Researcher: The target is a CGNR zinc finger domain-containing protein from Frankiaceae: MDPSDPTDPLDAWSSHYGAPPTLRALGAFLNSMDERTFGDHRPREELADPEALSGWLAARGLAPEGIYASETEFADALRLRAALREAAAANQRATQPPRTAGLGGVADRLALRVRVGPRGVELEPAGGGEVAQALARLAAAAVLATADGTWQRVKMCAAPDCRVVFYDGSKPRTGRWCATAVCGNRVKTRRYRQRVGQSRPVTPTDAPPSPQPD

The starting minibinder is: MTDEEISKLANELWSRGEEIADEEGTDALMDFVFEVIASGPEPAVLHGLYMAAGNYMEDVSPEQLEKIIKVQEENPYVIEDVLEAFRAELEEKQ

Backbone model:
Amino acid sequence: MDPSDPTDPLDAWSSHYGAPPTLRALGAFLNSMDERTFGDHRPREELADPEALSGWLAARGLAPEGIYASETEFADALRLRAALREAAAANQRATQPPRTAGLGGVADRLALRVRVGPRGVELEPAGGGEVAQALARLAAAAVLATADGTWQRVKMCAAPDCRVVFYDGSKPRTGRWCATAVCGNRVKTRRYRQRVGQSRPVTPTDAPPSPQPD
Amino acid sequence: MTDEEISKLANELWSRGEEIADEEGTDALMDFVFEVIASGPEPAVLHGLYMAAGNYMEDVSPEQLEKIIKVQEENPYVIEDVLEAFRAELEEKQ
Repeated sequence: MDPSDPTDPLDAWSSHYGAPPTLRALGAFLNSMDERTFGDHRPREELADPEALSGWLAARGLAPEGIYASETEFADALRLRAALREAAAANQRATQPPRTAGLGGVADRLALRVRVGPRGVELEPAGGGEVAQALARLAAAAVLATADGTWQRVKMCAAPDCRVVFYDGSKPRTGRWCATAVCGNRVKTRRYRQRVGQSRPVTPTDAPPSPQPD
Repeated sequence: MTDEEISKLANELWSRGEEIADEEGTDALMDFVFEVIASGPEPAVLHGLYMAAGNYMEDVSPEQLEKIIKVQEENPYVIEDVLEAFRAELEEKQ
């Protein structure tokens, strides 16, 4: 992922609605599954396997380079991401997440402990390998966001062809859609479908344009 | 207008609308939204205004919701999930 790319969900998080810097890594993690299908966007899974997870964490300073993610740690990462993405979707709907969207056994492996140190009182990982510790730090960020009231601003874009997780910086906390830099091309997809789509007969020479790289 | 020009203008309207809401309040946002609608622009650019209004819709009056729902229903480029969100909000306020 290139953090300087203006269509990068990570950049949209960090530059949109004034998201706290402490949520940057969590936002990137939640958007490591990119489901956008509008405009030139294609769905993309950044966490495709354990090696991809290890590289993804290292690239963001969340774990050392060259570490190994076990199959269990990889499954835990995907479950944690799914649970928090569903919680973000529930925040957008102002509802509770489904009971089936919980952490299951991952909760017992996200070990955290209290540390009293020179900068104050902190949550830190209580054990496990480097990947488990990185996941615990991501979970801790969500816990701290819940405690300070900012977690409720972490939402999933209501557009079904977007589903980017965003920070709702709006004053009334009523945001439903993520950002112009991320979601603004939805009209382009709608106009394309109307020009070439199901509202007129398709002949053999009347094929829709392929999605094109920029 | 090209699709790229429409997207750019819709994004500018969205960003401007949210800036107005944050600085001047939701009534000022809706004044801006209806002023632009009245100017008769390319219908596809209005999507940006619907997105801006929708992100603040809890503070939008039922009368304003009825107006923007009607504008969307008459727009050939309406995006259904956005329109349905406005309809749900109006129902909640009644």

Where do they meet?

Modeller: The binder covers target loops around Pro160 and from Ser170 to Trp177, and a basic helix bearing Arg186, Arg190 and Arg191. Every structure and binding effect here is computed, not measured.

Researcher: Binder Tyr77 hydrogen-bonds to target Arg191 and rests against it and Gln194. What happens to affinity with Y77D?

Modeller: Predicted affinity falls, and the binder has no reliable placement. A complementary charge apparently cannot replace the ring's reach and packing.

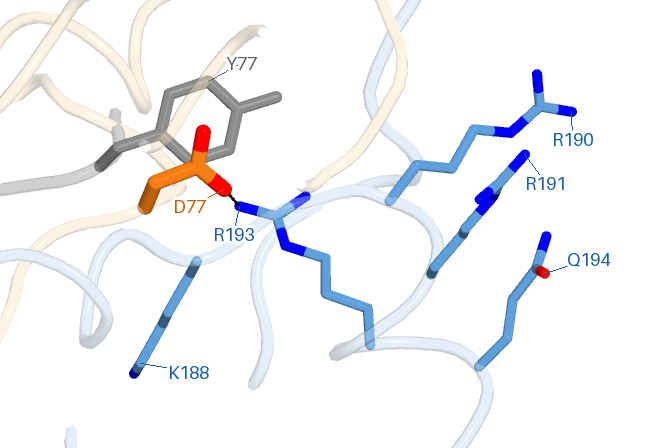
Y77D near target Arg190, Arg191 and Gln194, with the old side chain gray, the new orange and target residues blue. Each close-up shows one of several predicted models, with close polar atoms joined by dashes; only those that persist from model to model count as bonds in the text.

Researcher: Binder Ser7 hydrogen-bonds to target Asn185, and binder Glu18 to target Tyr17. Would S7T/E18S be a step backward?

Modeller: No, a predicted step forward, making it the incumbent, the design later variants build on. Thr7 only grazes target Lys188, and Ser18 target Tyr17. The binder shifts, bringing its Asn11 onto target Ala181 and its Asp22 onto target Lys171, while its Trp14 leaves target Trp177. That repositioning may explain the gain, but neither substitution is isolated.

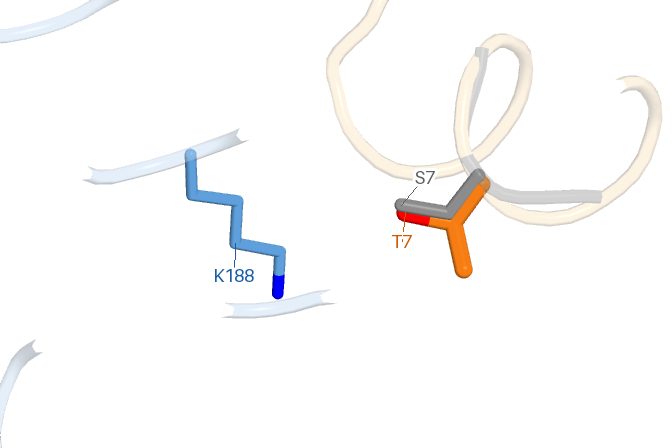
S7T beside target Lys188, with the old binder laid onto the new pose.

Researcher: Binder Val78's backbone hydrogen-bonds to target Arg190; binder Asp81 touches target Pro160 and pairs with Arg186, near Asp161's like charge. True or false: V78A/D81Y costs binding.

Modeller: False; predicted binding is retained, and the incumbent stays. Tyr81 lies against target Ala159, Pro160 and Trp177 and hydrogen-bonds to Arg186. Ala78 loses the backbone bond, and the newly gained contacts of binder Asn11 and Asp22 disappear, perhaps cancelling the benefit.

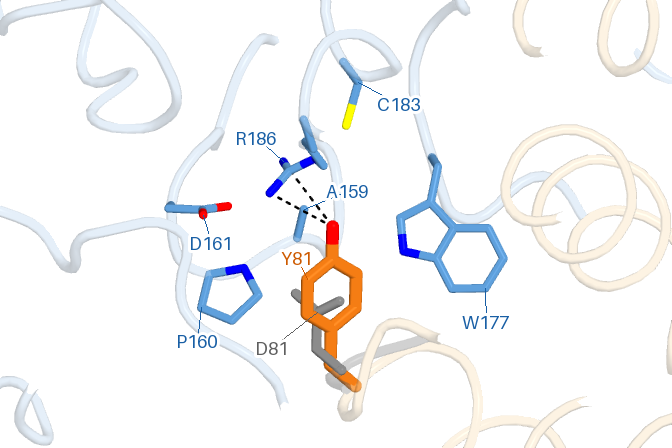
D81Y among target Ala159, Pro160, Trp177 and Arg186.

Researcher: Binder Trp14 sits against target Ala179 and Thr180. Is it true that W14G leaves binding unaffected?

Modeller: No, predicted binding drops sharply, with no dependable pose. Glycine removes the packing surface and probably weakens the binder's first helix.

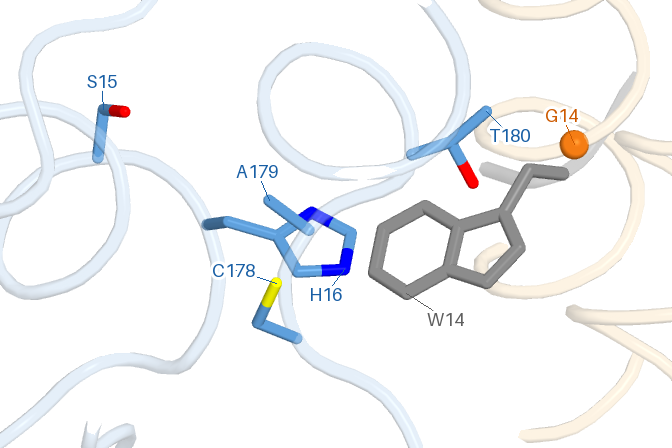
W14G near target Cys178, Ala179 and Thr180.

Researcher: Binder Asn55 hydrogen-bonds along target Thr174 to Trp177, binder Tyr56 touches target Ser170 and Pro172, and binder Glu19 has no steady partner. What does E19F/N55D/Y56L do to affinity?

Modeller: Modelled affinity falls steeply, and docking becomes uncertain. Aspartate cannot donate asparagine's side-chain hydrogen bonds, a plausible cause, though the other substitutions may contribute.

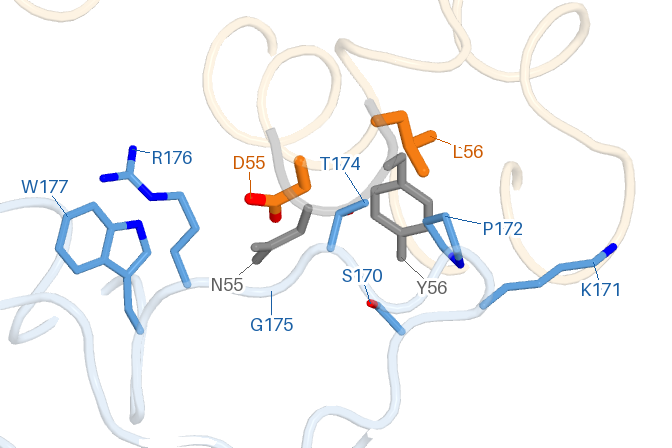
N55D and Y56L along the target loop from Ser170 to Trp177.

Researcher: Binder Asp22 touches target Ser170 and hydrogen-bonds with Lys171; binder Ala85 meets target Trp177. Would D22F/A85V be a setback?

Modeller: Yes, predicted binding worsens greatly, leaving no trustworthy pose. Phenylalanine may disrupt the polar contact, or valine may crowd the tryptophan.

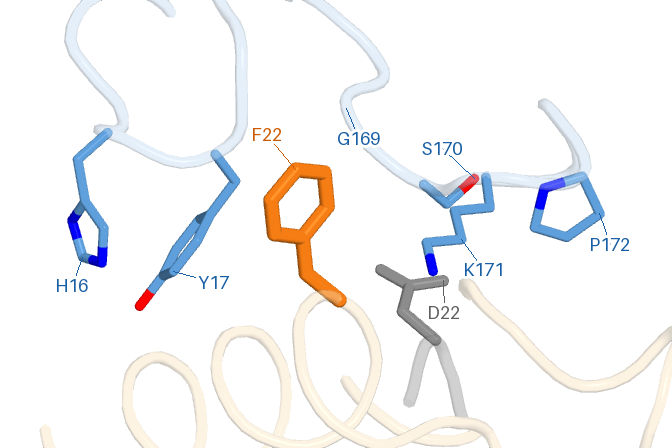
D22F near target Ser170, Lys171 and Pro172.

Researcher: Binder Asn11 touches target Thr180 and bonds to Ala181's backbone; binder Glu42 now lacks a steady partner. True or false: N11S/E42Y costs binding.

Modeller: True, the predicted loss is large and the placement unclear. Serine may be too short for that bond, but Tyr42 could share the blame.

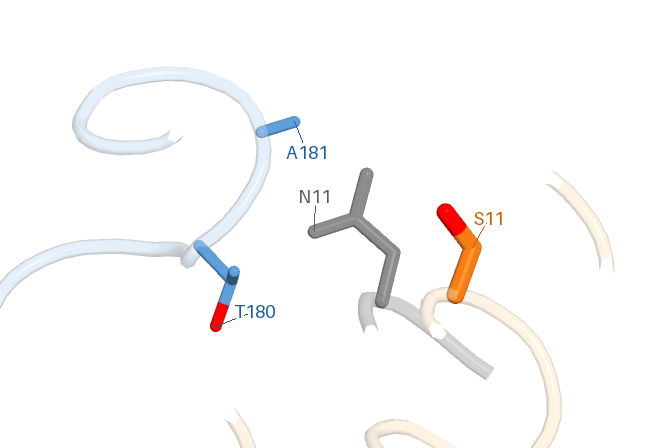
N11S beside target Thr180 and Ala181, with the variant laid onto the earlier pose.

Researcher: Binder Met51 rests on target Trp177 and Thr180, while binder Ser39 makes no lasting contact. Does S39N/M51Q leave binding unaffected?

Modeller: Yes, essentially, in the prediction. Asn39 stays unengaged, and Gln51 brushes target Trp177, Thr180 and their neighbours. Its similar length may suffice. Neither is kept.

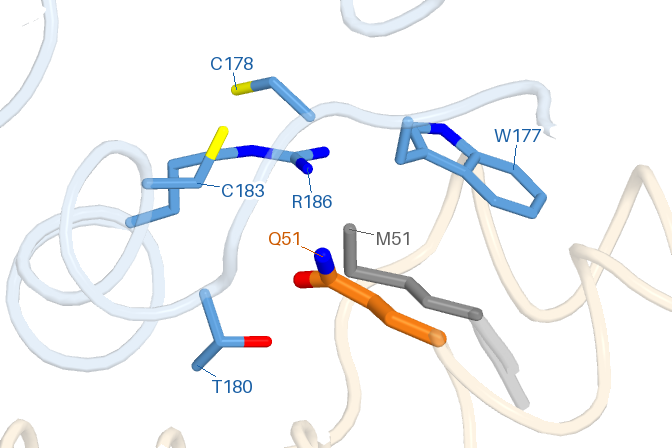
M51Q near target Trp177, Thr180 and Cys183.

Researcher: Binder Arg16, in the first helix, has no stable target contact. What happens with R16K?

Modeller: Predicted affinity holds steady. Lysine keeps the charge and likewise finds no partner, which probably explains it. The incumbent stays.

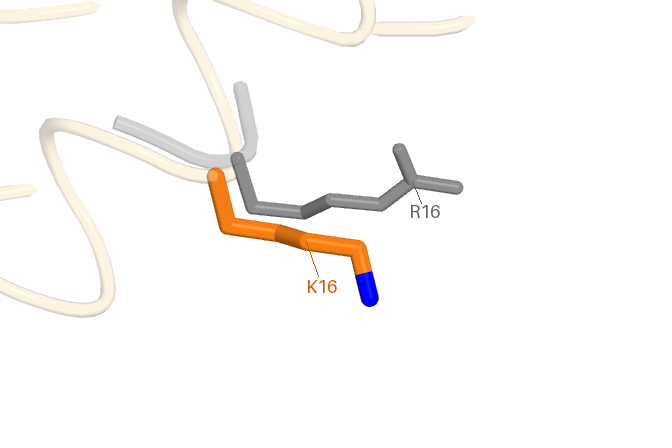
R16K, with no target residue close enough to draw.

Researcher: Binder His47, in the third helix, touches target Thr180 and Val187. Would H47D be a step backward?

Modeller: Yes, modelled binding worsens. Asp47 forms a salt bridge with target Arg190, but the binder shifts, and its Tyr77, Val78 and Asp81 lose contacts with target Arg191, Arg190 and Arg186 respectively. The bridge seems not to repay those losses.

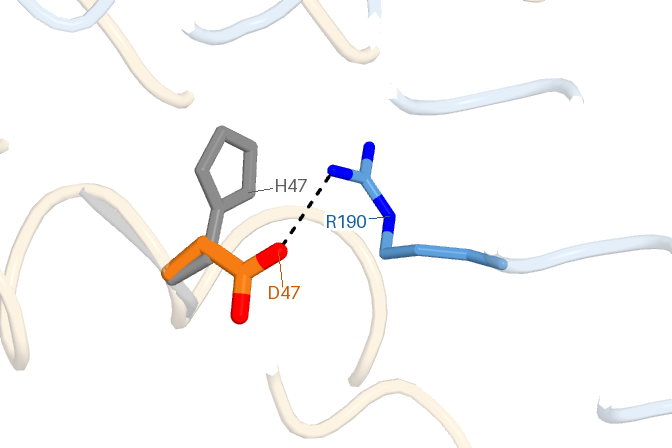
H47D beside target Arg190, with the old binder laid onto the new pose.

Researcher: Binder Ser18 grazes target Tyr17, and binder Asp81 pairs with target Arg186. True or false: S18E/D81Y costs binding.

Modeller: False; predicted binding is retained, without displacing the incumbent. Glu18 skims target His16 and Tyr17, while Tyr81 again covers target Ala159, Pro160 and Trp177. Binder Asn11 and Asp22 again shed contacts, suggesting another even trade.

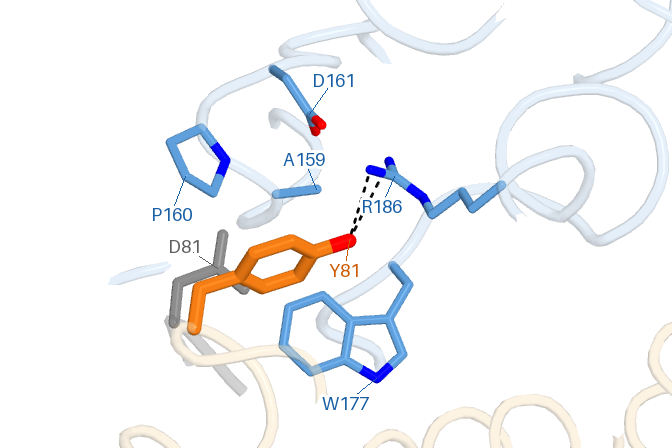
D81Y beside target Pro160, Asp161, Trp177 and Arg186.

Researcher: Binder Trp14, Asp22 and Asp81 contact target Ala179, Lys171 and Arg186 respectively. Is it true that W14Y/D22E/D81E leaves binding unaffected?

Modeller: No, predicted binding drops heavily, with no convincing pose. Each substitution is conservative, but longer acids or a new hydroxyl may upset close-fitting contacts. The culprit is unresolved.

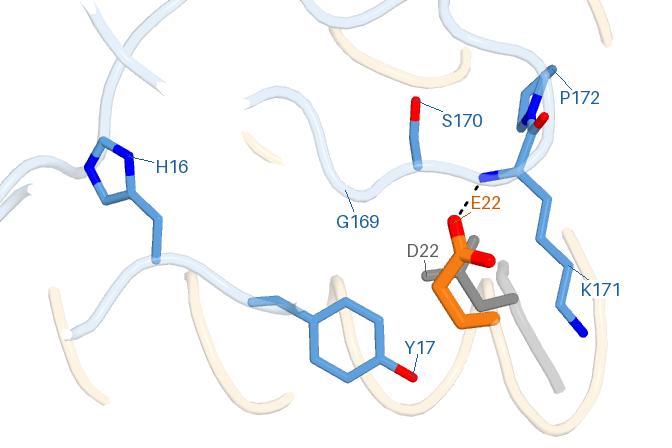
D22E near target Ser170, Lys171 and Pro172.

Researcher: Binder Pro76 touches target Val202, and its backbone bonds to target Gln194. What happens to affinity with P76A?

Modeller: Computed affinity falls. Ala76 disengages, and binder Val78 loses its bond to target Arg190. Proline's rigidity probably holds this binder loop in shape.

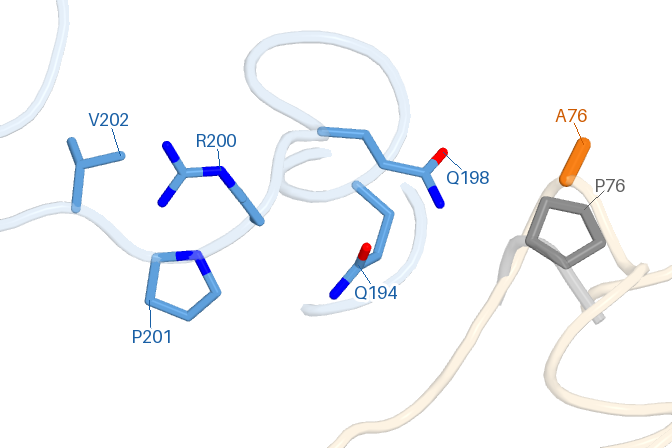
P76A near target Gln194 and Val202.

Researcher: Binder Trp14 meets target Ala179 and Thr180, while binder Val78 and Asp81 hold target Arg190 and Arg186. Would W14F/V78A/D81Y be a step backward?

Modeller: No, a predicted advance, and the new incumbent. In a shifted pose, Phe14 nestles against target Tyr17, Cys178, Ala179 and Val182. Tyr81 packs as before and hydrogen-bonds to target Asp161 and Arg186; Ala78 has no steady partner. Since V78A/D81Y alone is neutral, W14F makes the difference in this combination, perhaps because the smaller ring seats better.

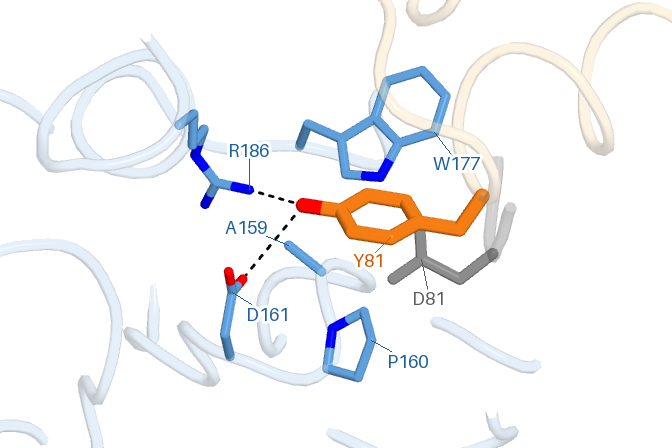
D81Y among target Ala159, Pro160, Asp161, Trp177 and Arg186.

Researcher: Binder Asn11 now rests on target Val182. True or false: N11Q costs binding.

Modeller: False; it gains predicted binding and becomes the incumbent. Gln11 touches target Pro6 and Val182 and hydrogen-bonds to the backbones of Ala179 and Val182, although binder Phe14 leaves target Tyr17. The extra methylene likely brings the amide within reach.

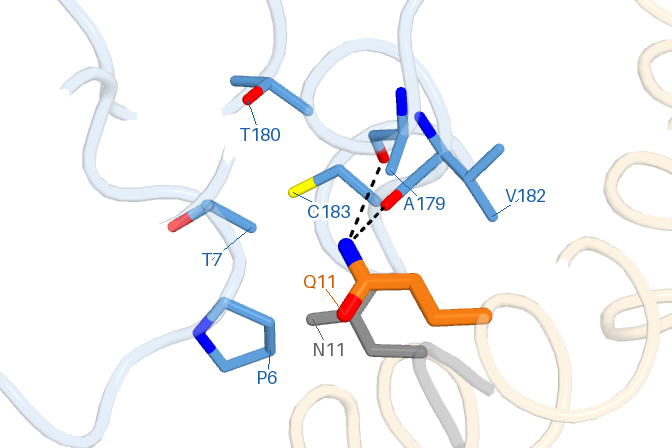
N11Q near target Pro6, Ala179 and Val182.

Researcher: Binder Phe14 lies against target Ala179 and Val182, and binder Asp22 still holds target Ser170 and Lys171. Does F14R/D22T leave binding unaffected?

Modeller: No, predicted binding drops sharply, and no reliable pose emerges. Arginine may suit that nonpolar patch poorly, and threonine may lose aspartate's loop contacts; their effects cannot be separated.

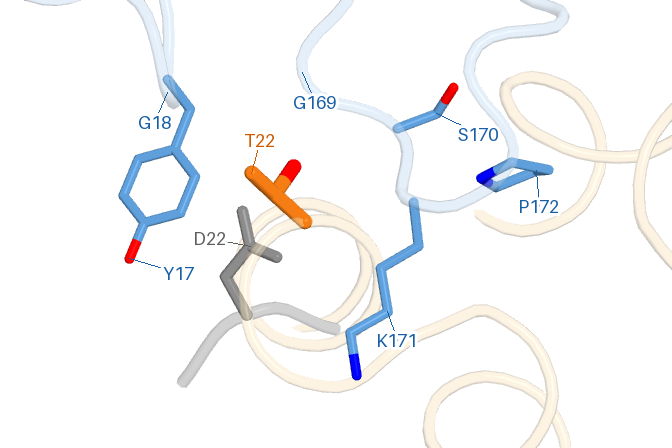
D22T near target Ser170, Lys171 and Pro172.

Researcher: Which design is best overall?

Modeller: The one carrying S7T/N11Q/W14F/E18S/V78A/D81Y, with a confidently modelled interface and far better predicted binding than the start: MTDEEITKLAQELFSRGSEIADEEGTDALMDFVFEVIASGPEPAVLHGLYMAAGNYMEDVSPEQLEKIIKVQEENPYAIEYVLEAFRAELEEKQ

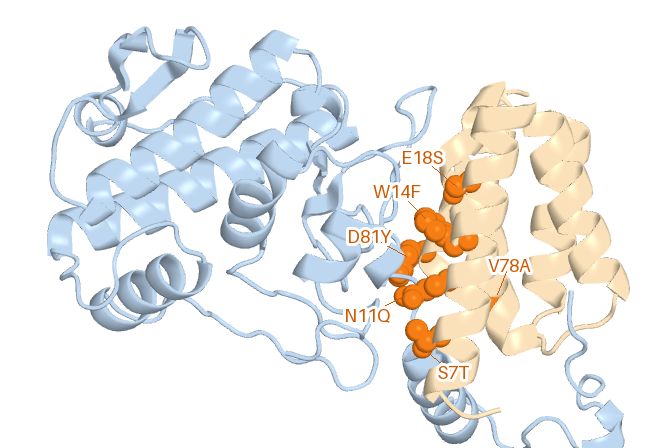
The final complex, with the target pale blue, the binder pale orange and side chains that differ from the start as orange spheres.

Researcher: What does this target want from a binder?

Modeller: The predictions favor phenylalanine at binder position 14 and glutamine at 11, supplying packing and backbone hydrogen bonds around target Ala179 and Val182. They favor keeping the binder's rigid Pro76 and aromatic Tyr77 against the basic helix, with His47 nearby. Binder Tyr81 fits beside target Pro160 and Trp177, though it accompanies a gain only alongside Phe14. The binder's polar Asp22 and Asn55, aromatic Tyr56 and small Ala85 appear worth preserving along the target loop ending at Trp177, although that evidence comes from combined substitutions. The predictions disfavor stripping the ring from position 14, or placing aspartate at 47 or 77 merely because target arginines are near.